# Nanobody variants against Stage V sporulation protein S

Target, Stage V sporulation protein S: MEVLKVSAKSNPNSVAGALAGVLREKGCAEMQAIGAGALNQAVKAVAIARGFVAPSGVDLICIPAFTDILIDGEERTAIKLIVEPR

Starting nanobody, numbered sequentially along the chain: QVQLQESGGGLVQPGGSLRLSCAASGFTFSDYGMSWVRQAPGEGREWVSYILSKGSFTYYADSVKGRFTIARDNVKNTLYLLMDSLKSDDTAVYYCARAPSYIVLPLDDDDVDVWGQGTQVTVSS

In silico complex, binder last:
């Protein structure tokens, strides 16, 4: 499963394009976001990606969960979004 | 052993074109996203372009968008960068790079797990 790391500075359209590509190639994807700004961009990207994949008959679901990741040697709590077709 | 070997660099006039190639070996090329990264003399590395493992997604830095095209041939295990409308600002060493198992946008050099040797591109009159 490919992981997309999203930040508050990420462009939701670009992230949505990557997400759609990963879904086409791998069938599912994981997004990781730390903080409200990053999460906002990640959710927007999912919403945009639904439009990109709808012509192929694909309908996306998004499952949020907590995860811990290492940044500069420090453990940080992030939100992961599991994105898959239903 | 994982290896990336760039070729196709050289001297070109402004407005000219070049095609860079990167031969990959020692890993399953079709399982990895790939990038082109460049470094001008005395400057930091600039991420130029990215392509997903099967080519379903491409990304370009704003400085090259519309002029450069990234492509891959998963049968020949080769990554390409087609550079058109070259400018003096494009002068740099260009590196082929294997992306890690995750995608970060925008990318930076922390998101590369294997580097090539680099090929020099020089754009001057």
């Amino acid at each position: 499963m490919e992981v997309l790391k999203v930040s508050a500075k990420s462009n939701p359209n670009s992230v949505a394009g990557a997400l759609a590509g990963v879904l086409r190639e791998k069938g599912c994807a994981e997004m990781q976001a730390i903080g409200a700004g990053a999460l906002n961009q990640a959710v927007k990207a999912v919403a945009i990606a639904r439009g990109f994949v709808a012509p192929s008959g694909v309908d996306l679901i998004c499952i949020p969960a907590f995860t811990d990741i290492l940044i500069d040697g420090e453990e940080r709590t992030a939100i992961k979004l599991i994105v898959e077709p239903r | 052993q994982v290896q990336l070997q760039e070729s196709g660099g050289g001297l070109v006039q402004p407005g000219g074109s070049l095609r860079l190639s990167c031969a990959a070996s020692g890993f399953t090329f079709s399982d990895y996203g790939m990038s082109w990264v460049r470094q001008a003399p005395g400057e930091g590395r600039e991420w130029v372009s990215y392509i997903l493992s099967k080519g379903s997604f491409t990304y370009y830095a704003d400085s090259v968008k519309g002029r450069f095209t990234i492509a891959r041939d998963n049968v020949k295990n080769t990554l390409y960068l087609l550079m058109d409308s070259l400018k003096s600002d494009d002068t740099a060493v260009y590196y082929c790079a294997r992306a890690p198992s995750y995608i970060v946008l925008p990318l930076d050099d922390d998101d590369v797990d294997v580097w090539g040797q680099g090929t020099q591109v020089t754009v001057s009159s």

All structures here are computed, so every effect on binding is a prediction rather than a measurement.

## Step 1: Gly33→His and Ser53→Arg

In the starting nanobody, Gly33 in CDR1 makes no steady target contact, and Ser53 in CDR2 hydrogen-bonds to target Glu25. The variant is expected to be a much stronger binder and becomes the working design.

Arg53 forms a salt bridge with target Glu2, which His33 grazes. Binder Phe57, Ile103 and Pro106 gain packing against target Ser14, Leu4 and Lys9, respectively, while binder Leu52 loses its packing. Charge pairing plausibly helps, although neither substitution is tested alone.

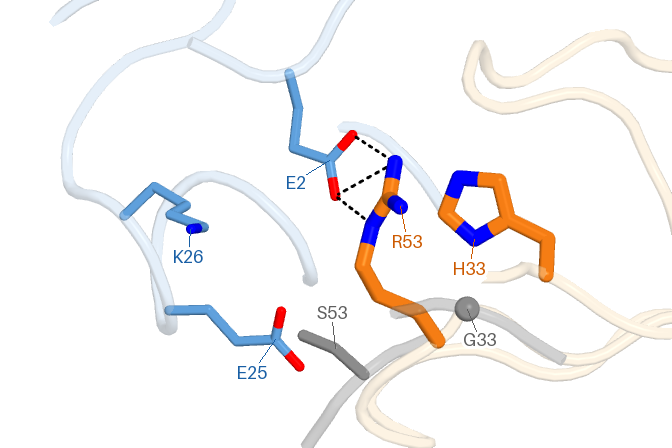
Ser53→Arg and Gly33→His, with old side chains in gray, new ones in orange, and target Glu2, Glu25 and Lys26 in blue. Here and below, any dashes link polar atoms that lie close in one sampled model; the text follows the consensus of the predictions, so the two can differ.

## Step 2: Lys54→Leu and Pro106→Tyr

Binder Lys54 rests against target Glu25, and Pro106 in CDR3 against target Lys9. With leucine and tyrosine there, the design underperforms badly in silico and is dropped. The model finds no reliable pose, leaving the cause unresolved.

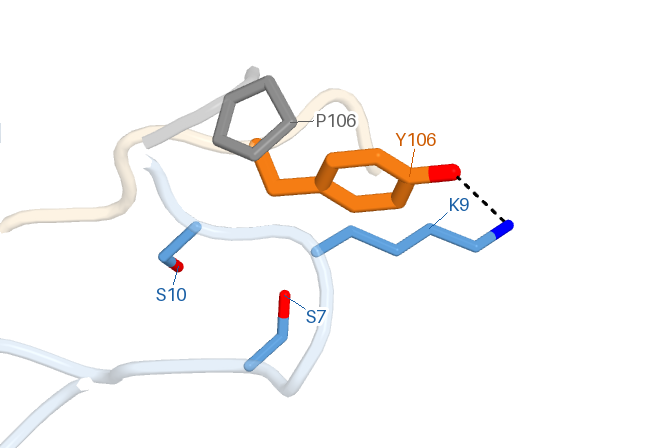
Pro106→Tyr with target Ser7, Lys9 and Ser10.

## Step 3: Arg53→Ser, Lys54→Arg and Leu105→Ile

Binder Arg53 pairs with target Glu2, and Lys54 lies against target Glu25. Leu105 in CDR3 makes a backbone hydrogen bond to target Ser10 and touches target Ser14. This variant is expected to be a weaker binder and is set aside.

Ser53 and Arg54 both contact target Glu25, and Ile105 keeps the leucine's contacts. Losing the salt bridge is a likely cost, even though binder His33 now hydrogen-bonds to target Glu2.

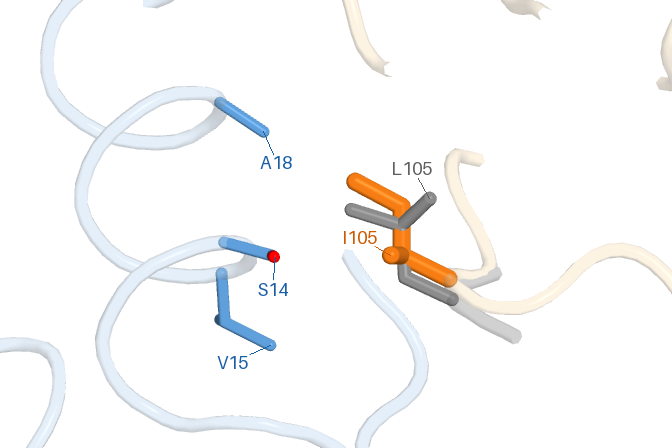
Leu105→Ile with target Ser14, Val15 and Ala18.

## Step 4: Pro100→Arg, Leu105→Ile and Asp110→Lys

Within CDR3, Leu105 contacts target Ser10 and Ser14, whereas Pro100 and Asp110 have no steady target partner. The combination outperforms the working design in silico and replaces it.

Ile105 preserves both contacts, and Arg100 and Lys110 add none. Binder Ser56 gains a hydrogen bond to the backbone of target Gly21, and Pro106 leaves target Lys9. Added positive charge might suit the site's glutamates, but the contacts do not clearly explain the gain.

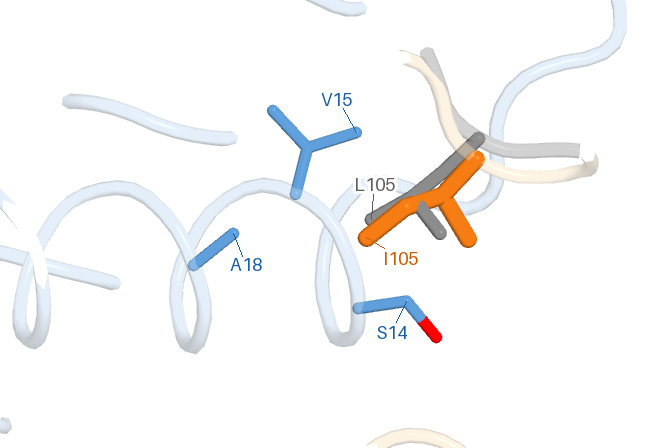
Leu105→Ile beside target Ser14, Val15 and Ala18.

## Step 5: His33→Lys and Ser56→Thr

Binder His33 grazes target Glu2, while Ser56 hydrogen-bonds with Gly21, Arg24 and Glu25 on the target helix. By the model, binding is about as likely as before, so the working design stands.

Lys33 forms a salt bridge with target Glu2. Thr56 retains a hydroxyl and most contacts, but loses the backbone hydrogen bonds to target Arg24 and Glu25. Gain and loss may cancel.

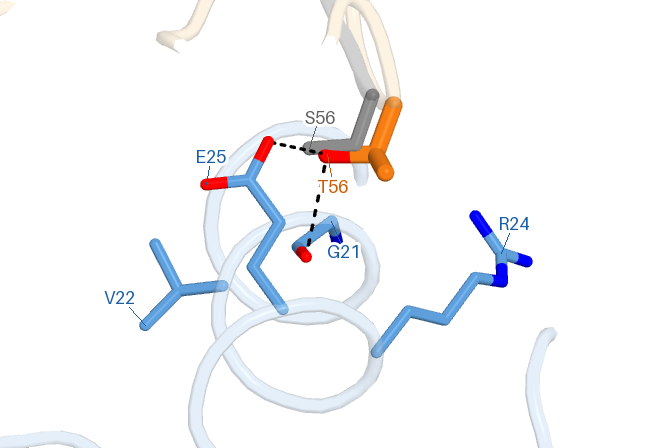
Ser56→Thr with target Gly21, Val22, Arg24 and Glu25.

## Step 6: His33→Asn and Val104→Glu

Binder His33 and Val104 lightly touch target Glu2 and Lys5, respectively. The model rates the variant far less likely to bind, and it is discarded. No dependable complex emerges, so there is no evidence that Glu104 pairs with the nearby lysine.

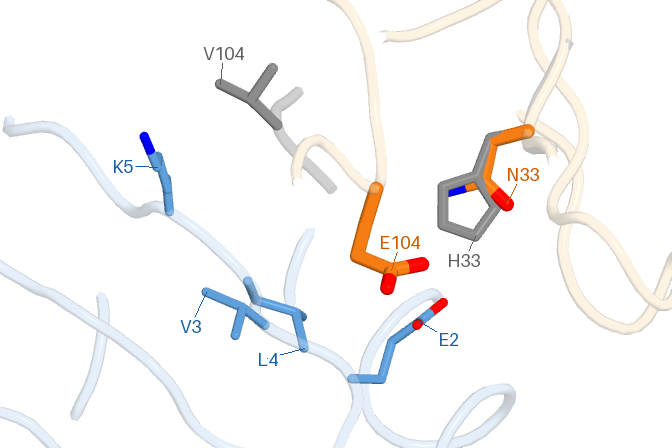
Val104→Glu and His33→Asn, overlaid on the earlier design's pose, with target Glu2 through Lys5.

## Step 7: Tyr59→Ser and Ile105→Gln

Binder Tyr59 and Ile105 both lean on target Ser14. A much weaker binder is expected from replacing them, and neither substitution is kept. Gln105 holds the backbone hydrogen bond to target Ser10, but neither new residue packs against target Ser14. Short serine and polar glutamine probably cover this part of the helix poorly.

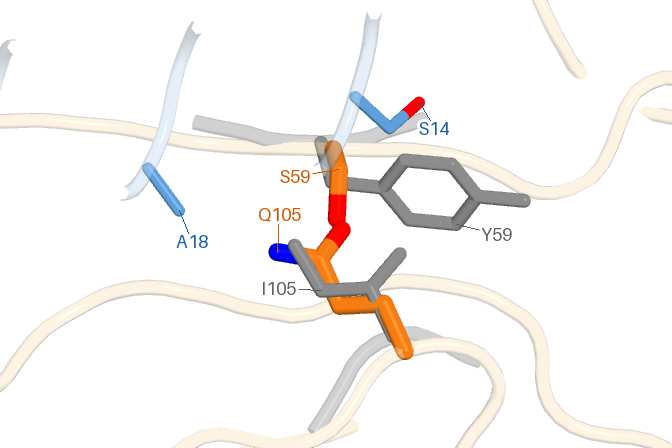
Ile105→Gln and Tyr59→Ser with target Ser14 and Ala18.

## Step 8: His33→Gly, Arg53→Ser and Tyr102→Gly

Binder His33 and Arg53 meet target Glu2, and Tyr102 lies across Val3 and Lys5 of the target strand. This design underperforms by a wide margin in silico and is rejected. Its pose is uncertain, plausibly because a salt bridge and an aromatic surface disappear together.

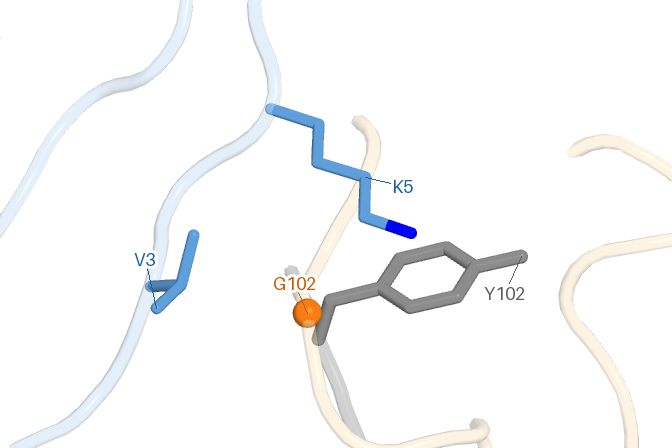
Tyr102→Gly with target Val3 and Lys5.

## Step 9: Leu52→Pro and Tyr102→Phe

Binder Leu52 brushes target Ala18, Val22 and Glu25, and Tyr102 covers target Val3 and Lys5. Binding becomes far less likely, by the model, and the working design stays. No clear pose is found. Proline may distort the base of CDR2, or the tyrosine hydroxyl may matter; this step cannot separate the two.

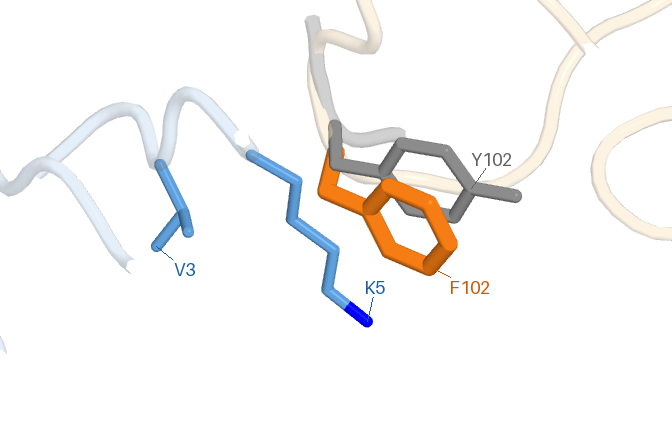
Tyr102→Phe with target Val3 and Lys5.

## Step 10: Ser56→Leu, Tyr59→Val and Ile105→Arg

Binder Ser56 sits against target Gly21 and Glu25, while Tyr59 and Ile105 touch target Ser14. The variant is expected to be a far weaker binder and is dropped. The model cannot place it reliably. Among other possible causes, leucine lacks serine's hydroxyl and may crowd the helix.

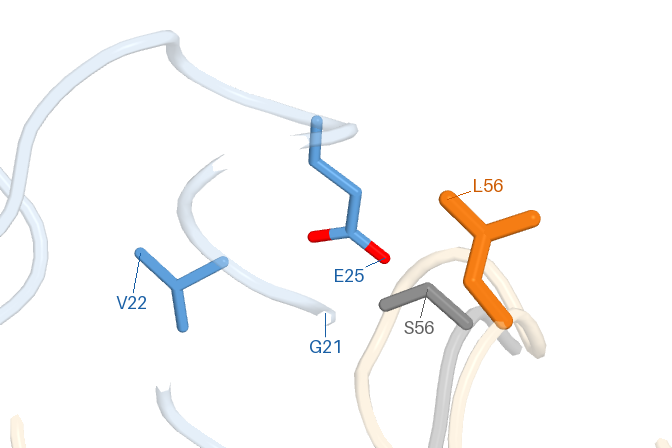
Ser56→Leu, overlaid on the earlier design's pose, with target Gly21, Val22 and Glu25.

## Step 11: Ser56→Arg and Ser101→Phe

Binder Ser56 hydrogen-bonds to the target helix, and Ser101 only skims target Glu2. In silico, the pair underperforms severely and is not retained. No convincing complex forms, perhaps because one or both large side chains exceed the space a serine occupies.

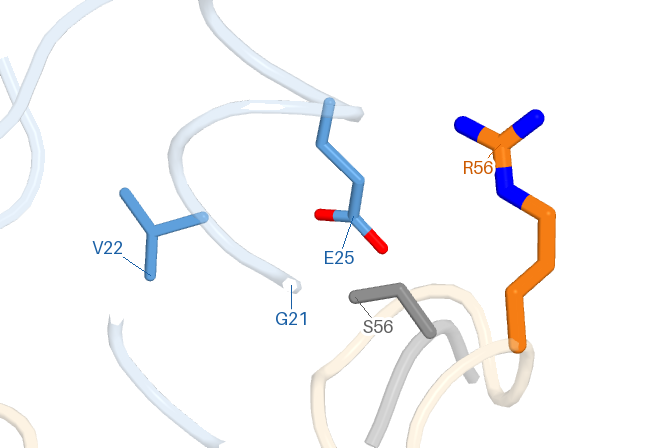
Ser56→Arg with target Gly21, Val22 and Glu25.

## Step 12: His33→Asn, Tyr102→Gly and Ile103→Pro

Binder His33 grazes target Glu2, and Tyr102 covers target Val3 and Lys5. Ile103 pairs backbone to backbone with those last two residues and packs against target Leu4. The modelled variant is much less likely to bind and is discarded.

It has no settled pose. Proline lacks the amide hydrogen used in strand pairing, which could compound the loss of the tyrosine ring.

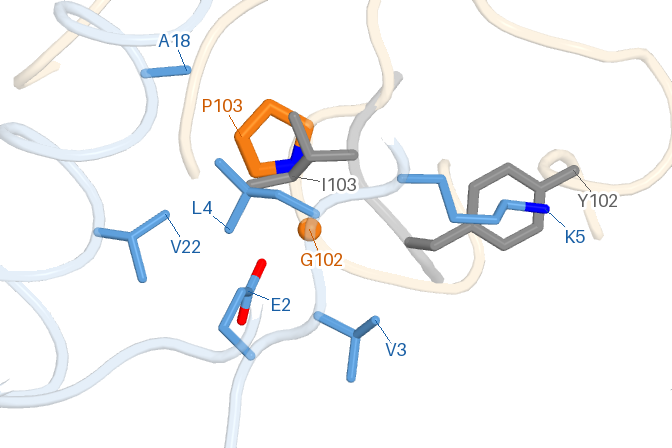
Ile103→Pro and Tyr102→Gly with target Glu2 through Lys5, Ala18 and Val22.

## Step 13: Leu52→Arg, Arg53→Lys and Ile103→Asp

Binder Leu52 brushes the target helix, Arg53 pairs with target Glu2, and Ile103 lies along the strand against target Leu4. A far weaker binder is expected, so the working design is unchanged. The pose is unresolved, but placing charges near nonpolar target Leu4, Ala18 and Val22 is plausibly costly.

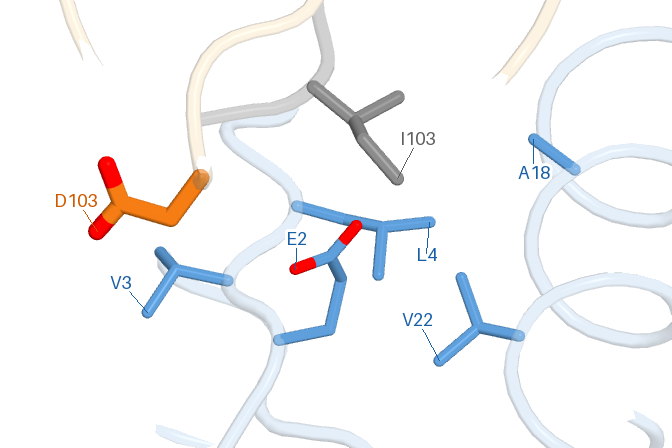
Ile103→Asp, overlaid on the earlier design's pose, with target Glu2 through Leu4, Ala18 and Val22.

## Step 14: Lys54→Asn and Ile103→Leu

Binder Lys54 meets target Glu25 through packing and a backbone hydrogen bond, and Ile103 touches target Leu4. The variant underperforms sharply in silico and is set aside.

Leu103 keeps the strand pairing, but Asn54 loses its hydrogen bond. Binder Ser56 loses hydrogen bonds to target Gly21 and Glu25, while Arg53 gains a salt bridge to target Glu25 but approaches the like charge of target Lys26. This CDR2 rearrangement may explain the decline.

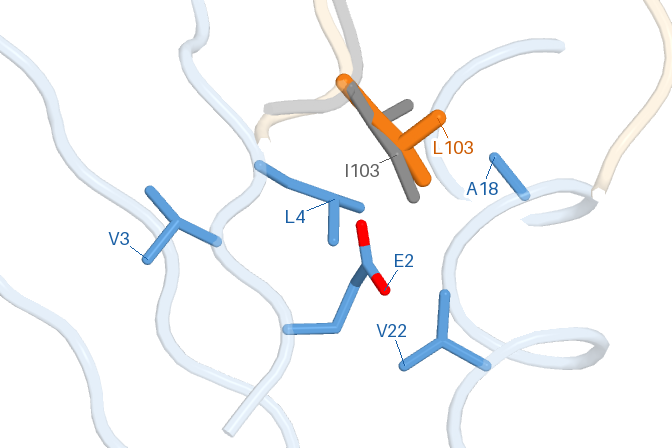
Ile103→Leu with target Glu2 through Leu4, Ala18 and Val22.

## Step 15: His33→Phe, Phe57→Tyr and Ile105→Gln

Binder His33 grazes target Glu2, Phe57 covers target Ser14, Gly17 and Ala18, and Ile105 contacts target Ser10 and Ser14. By the model, this design is far less likely to bind, and it is dropped.

Phe33 has no steady partner, and binder Ser56 stops packing against target Gly21. However, Tyr57 hydrogen-bonds to the backbone of target Ser14 and Gln105 keeps both contacts, so the size of the decline is unexplained.

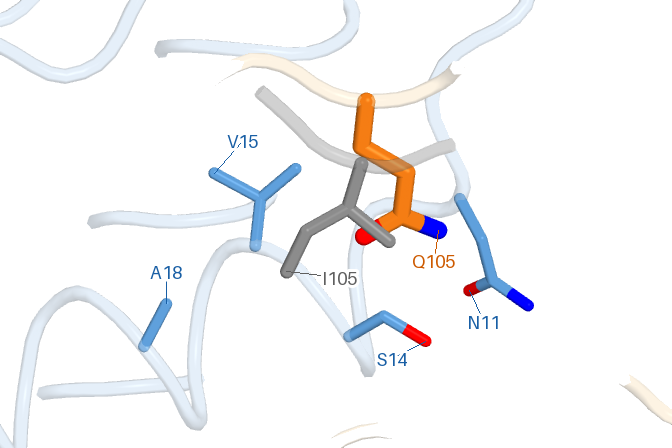
Ile105→Gln with target Asn11, Ser14, Val15 and Ala18.

## Step 16: Gly55→Asn and Tyr59→Leu

Binder Gly55 lightly touches target Glu25, and Tyr59 rests on target Ser14. The variant performs about level with the working design in silico and is not adopted. Asn55 makes no steady contact, while Leu59 maintains the packing, suggesting that this contact needs no aromatic ring.

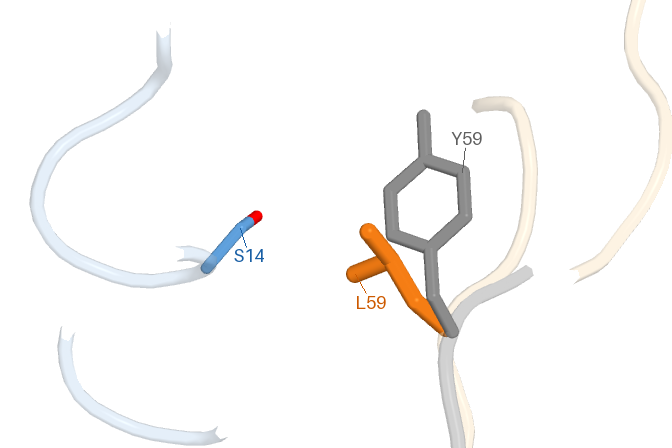
Tyr59→Leu with target Ser14.

## Step 17: Lys54→Gly and Leu107→Pro

Binder Lys54 packs against target Glu25 and makes a backbone hydrogen bond to it; Leu107 has no steady target contact. This variant is expected to be a stronger binder and becomes the working design.

Gly54 keeps the hydrogen bond, and Pro107 makes no steady contact. Binder Leu52 gains packing against target Gly21, while Tyr59 and Ile105 leave target Ser14 and Ser56 loses its bond to target Arg24. Glycine may ease the CDR2 turn, or proline may stiffen CDR3, but the contacts do not settle this.

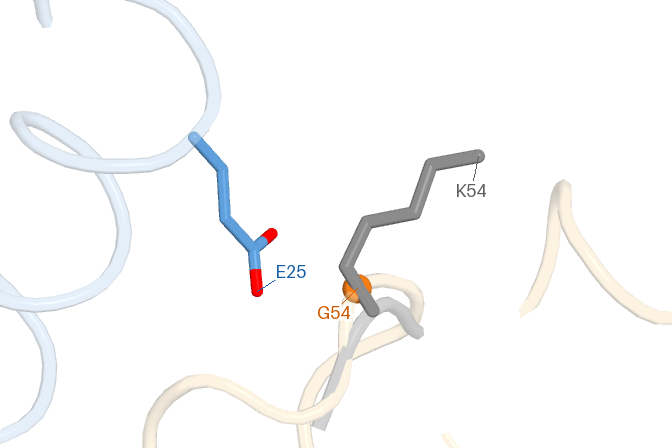
Lys54→Gly with target Glu25.

## Step 18: Phe57→Val and Tyr102→Asp

Binder Phe57 lies over target Gly17 and Ala18, and Tyr102 over target Val3 and Lys5. Replacing both rings makes binding much less likely, by the model, and the working design stays.

Asp102 retains the packing and adds a salt bridge to target Lys5, but Val57 loses contact and binder Ser56 loses its bond to target Gly21. Valine is probably too short to reach this flat stretch of helix.

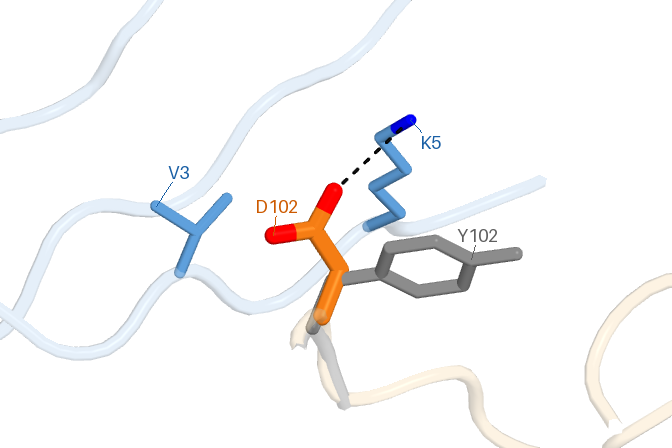
Tyr102→Asp with target Val3 and Lys5.

## Step 19: Leu52→Tyr, Ser56→Glu and Tyr102→Phe

Binder Leu52 and Ser56 touch target Gly21, Ser56 also bonds to target Glu25, and Tyr102 covers target Val3 and Lys5. The design underperforms heavily in silico and is rejected. No trustworthy pose results. Glu56 could repel target Glu25 and Tyr52 could crowd the helix, though Phe102 may also contribute.

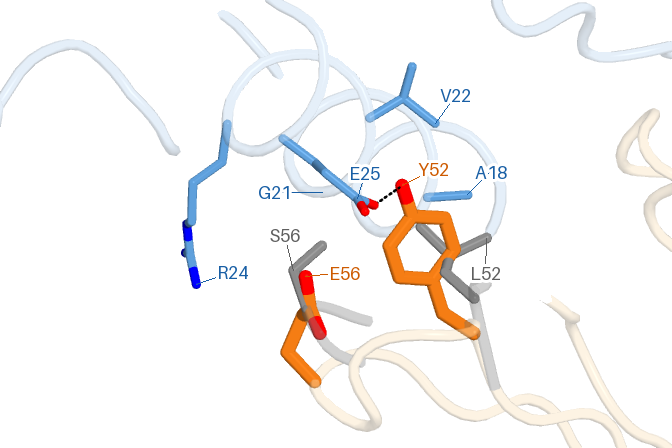
Leu52→Tyr and Ser56→Glu with target Ala18, Gly21, Val22, Arg24 and Glu25.

## The final design and what the predictions favor

The best design in the series comes from step 17 and is expected to be a much stronger binder than the start. It carries Gly33→His, Ser53→Arg, Lys54→Gly, Pro100→Arg, Leu105→Ile, Leu107→Pro and Asp110→Lys.

Final sequence: QVQLQESGGGLVQPGGSLRLSCAASGFTFSDYHMSWVRQAPGEGREWVSYILRGGSFTYYADSVKGRFTIARDNVKNTLYLLMDSLKSDDTAVYYCARARSYIVIPPDDKDVDVWGQGTQVTVSS

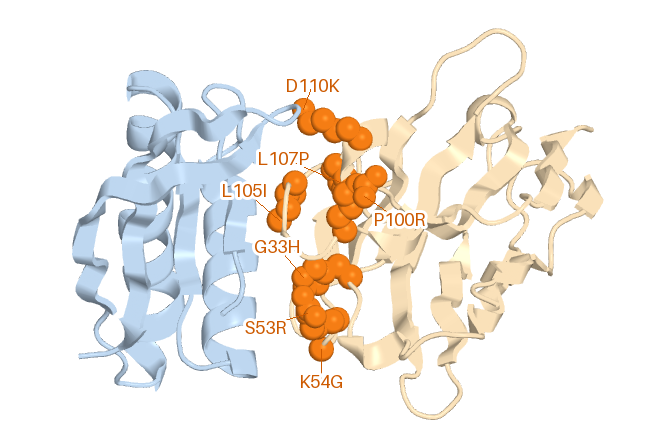
The final complex, with the target pale blue, the binder pale orange, and side chains that differ from the start as orange spheres.

Along the target strand, the predictions favor binder Ile103, whose backbone pairs with target Val3 and Lys5 while its nonpolar side chain meets target Leu4. Binder Tyr102 packs alongside. Target Glu2 is well served by positively charged Arg53 and a hydrogen-bond donor such as His33.

Against the target helix, they favor a compact CDR2. Binder Gly54 and Gly55 make backbone hydrogen bonds to target Glu25, a small hydroxyl-bearing residue at 56 bonds to target Gly21 and Glu25, and Leu52 and Phe57 supply nonpolar cover.

The predictions disfavor variants with bulky or charged residues at binder position 56, proline or charge at 52 or 103, glutamine or arginine at 105, or replacements for Phe57 or Tyr102. Because every substitution is tested alongside others, these preferences remain inferences.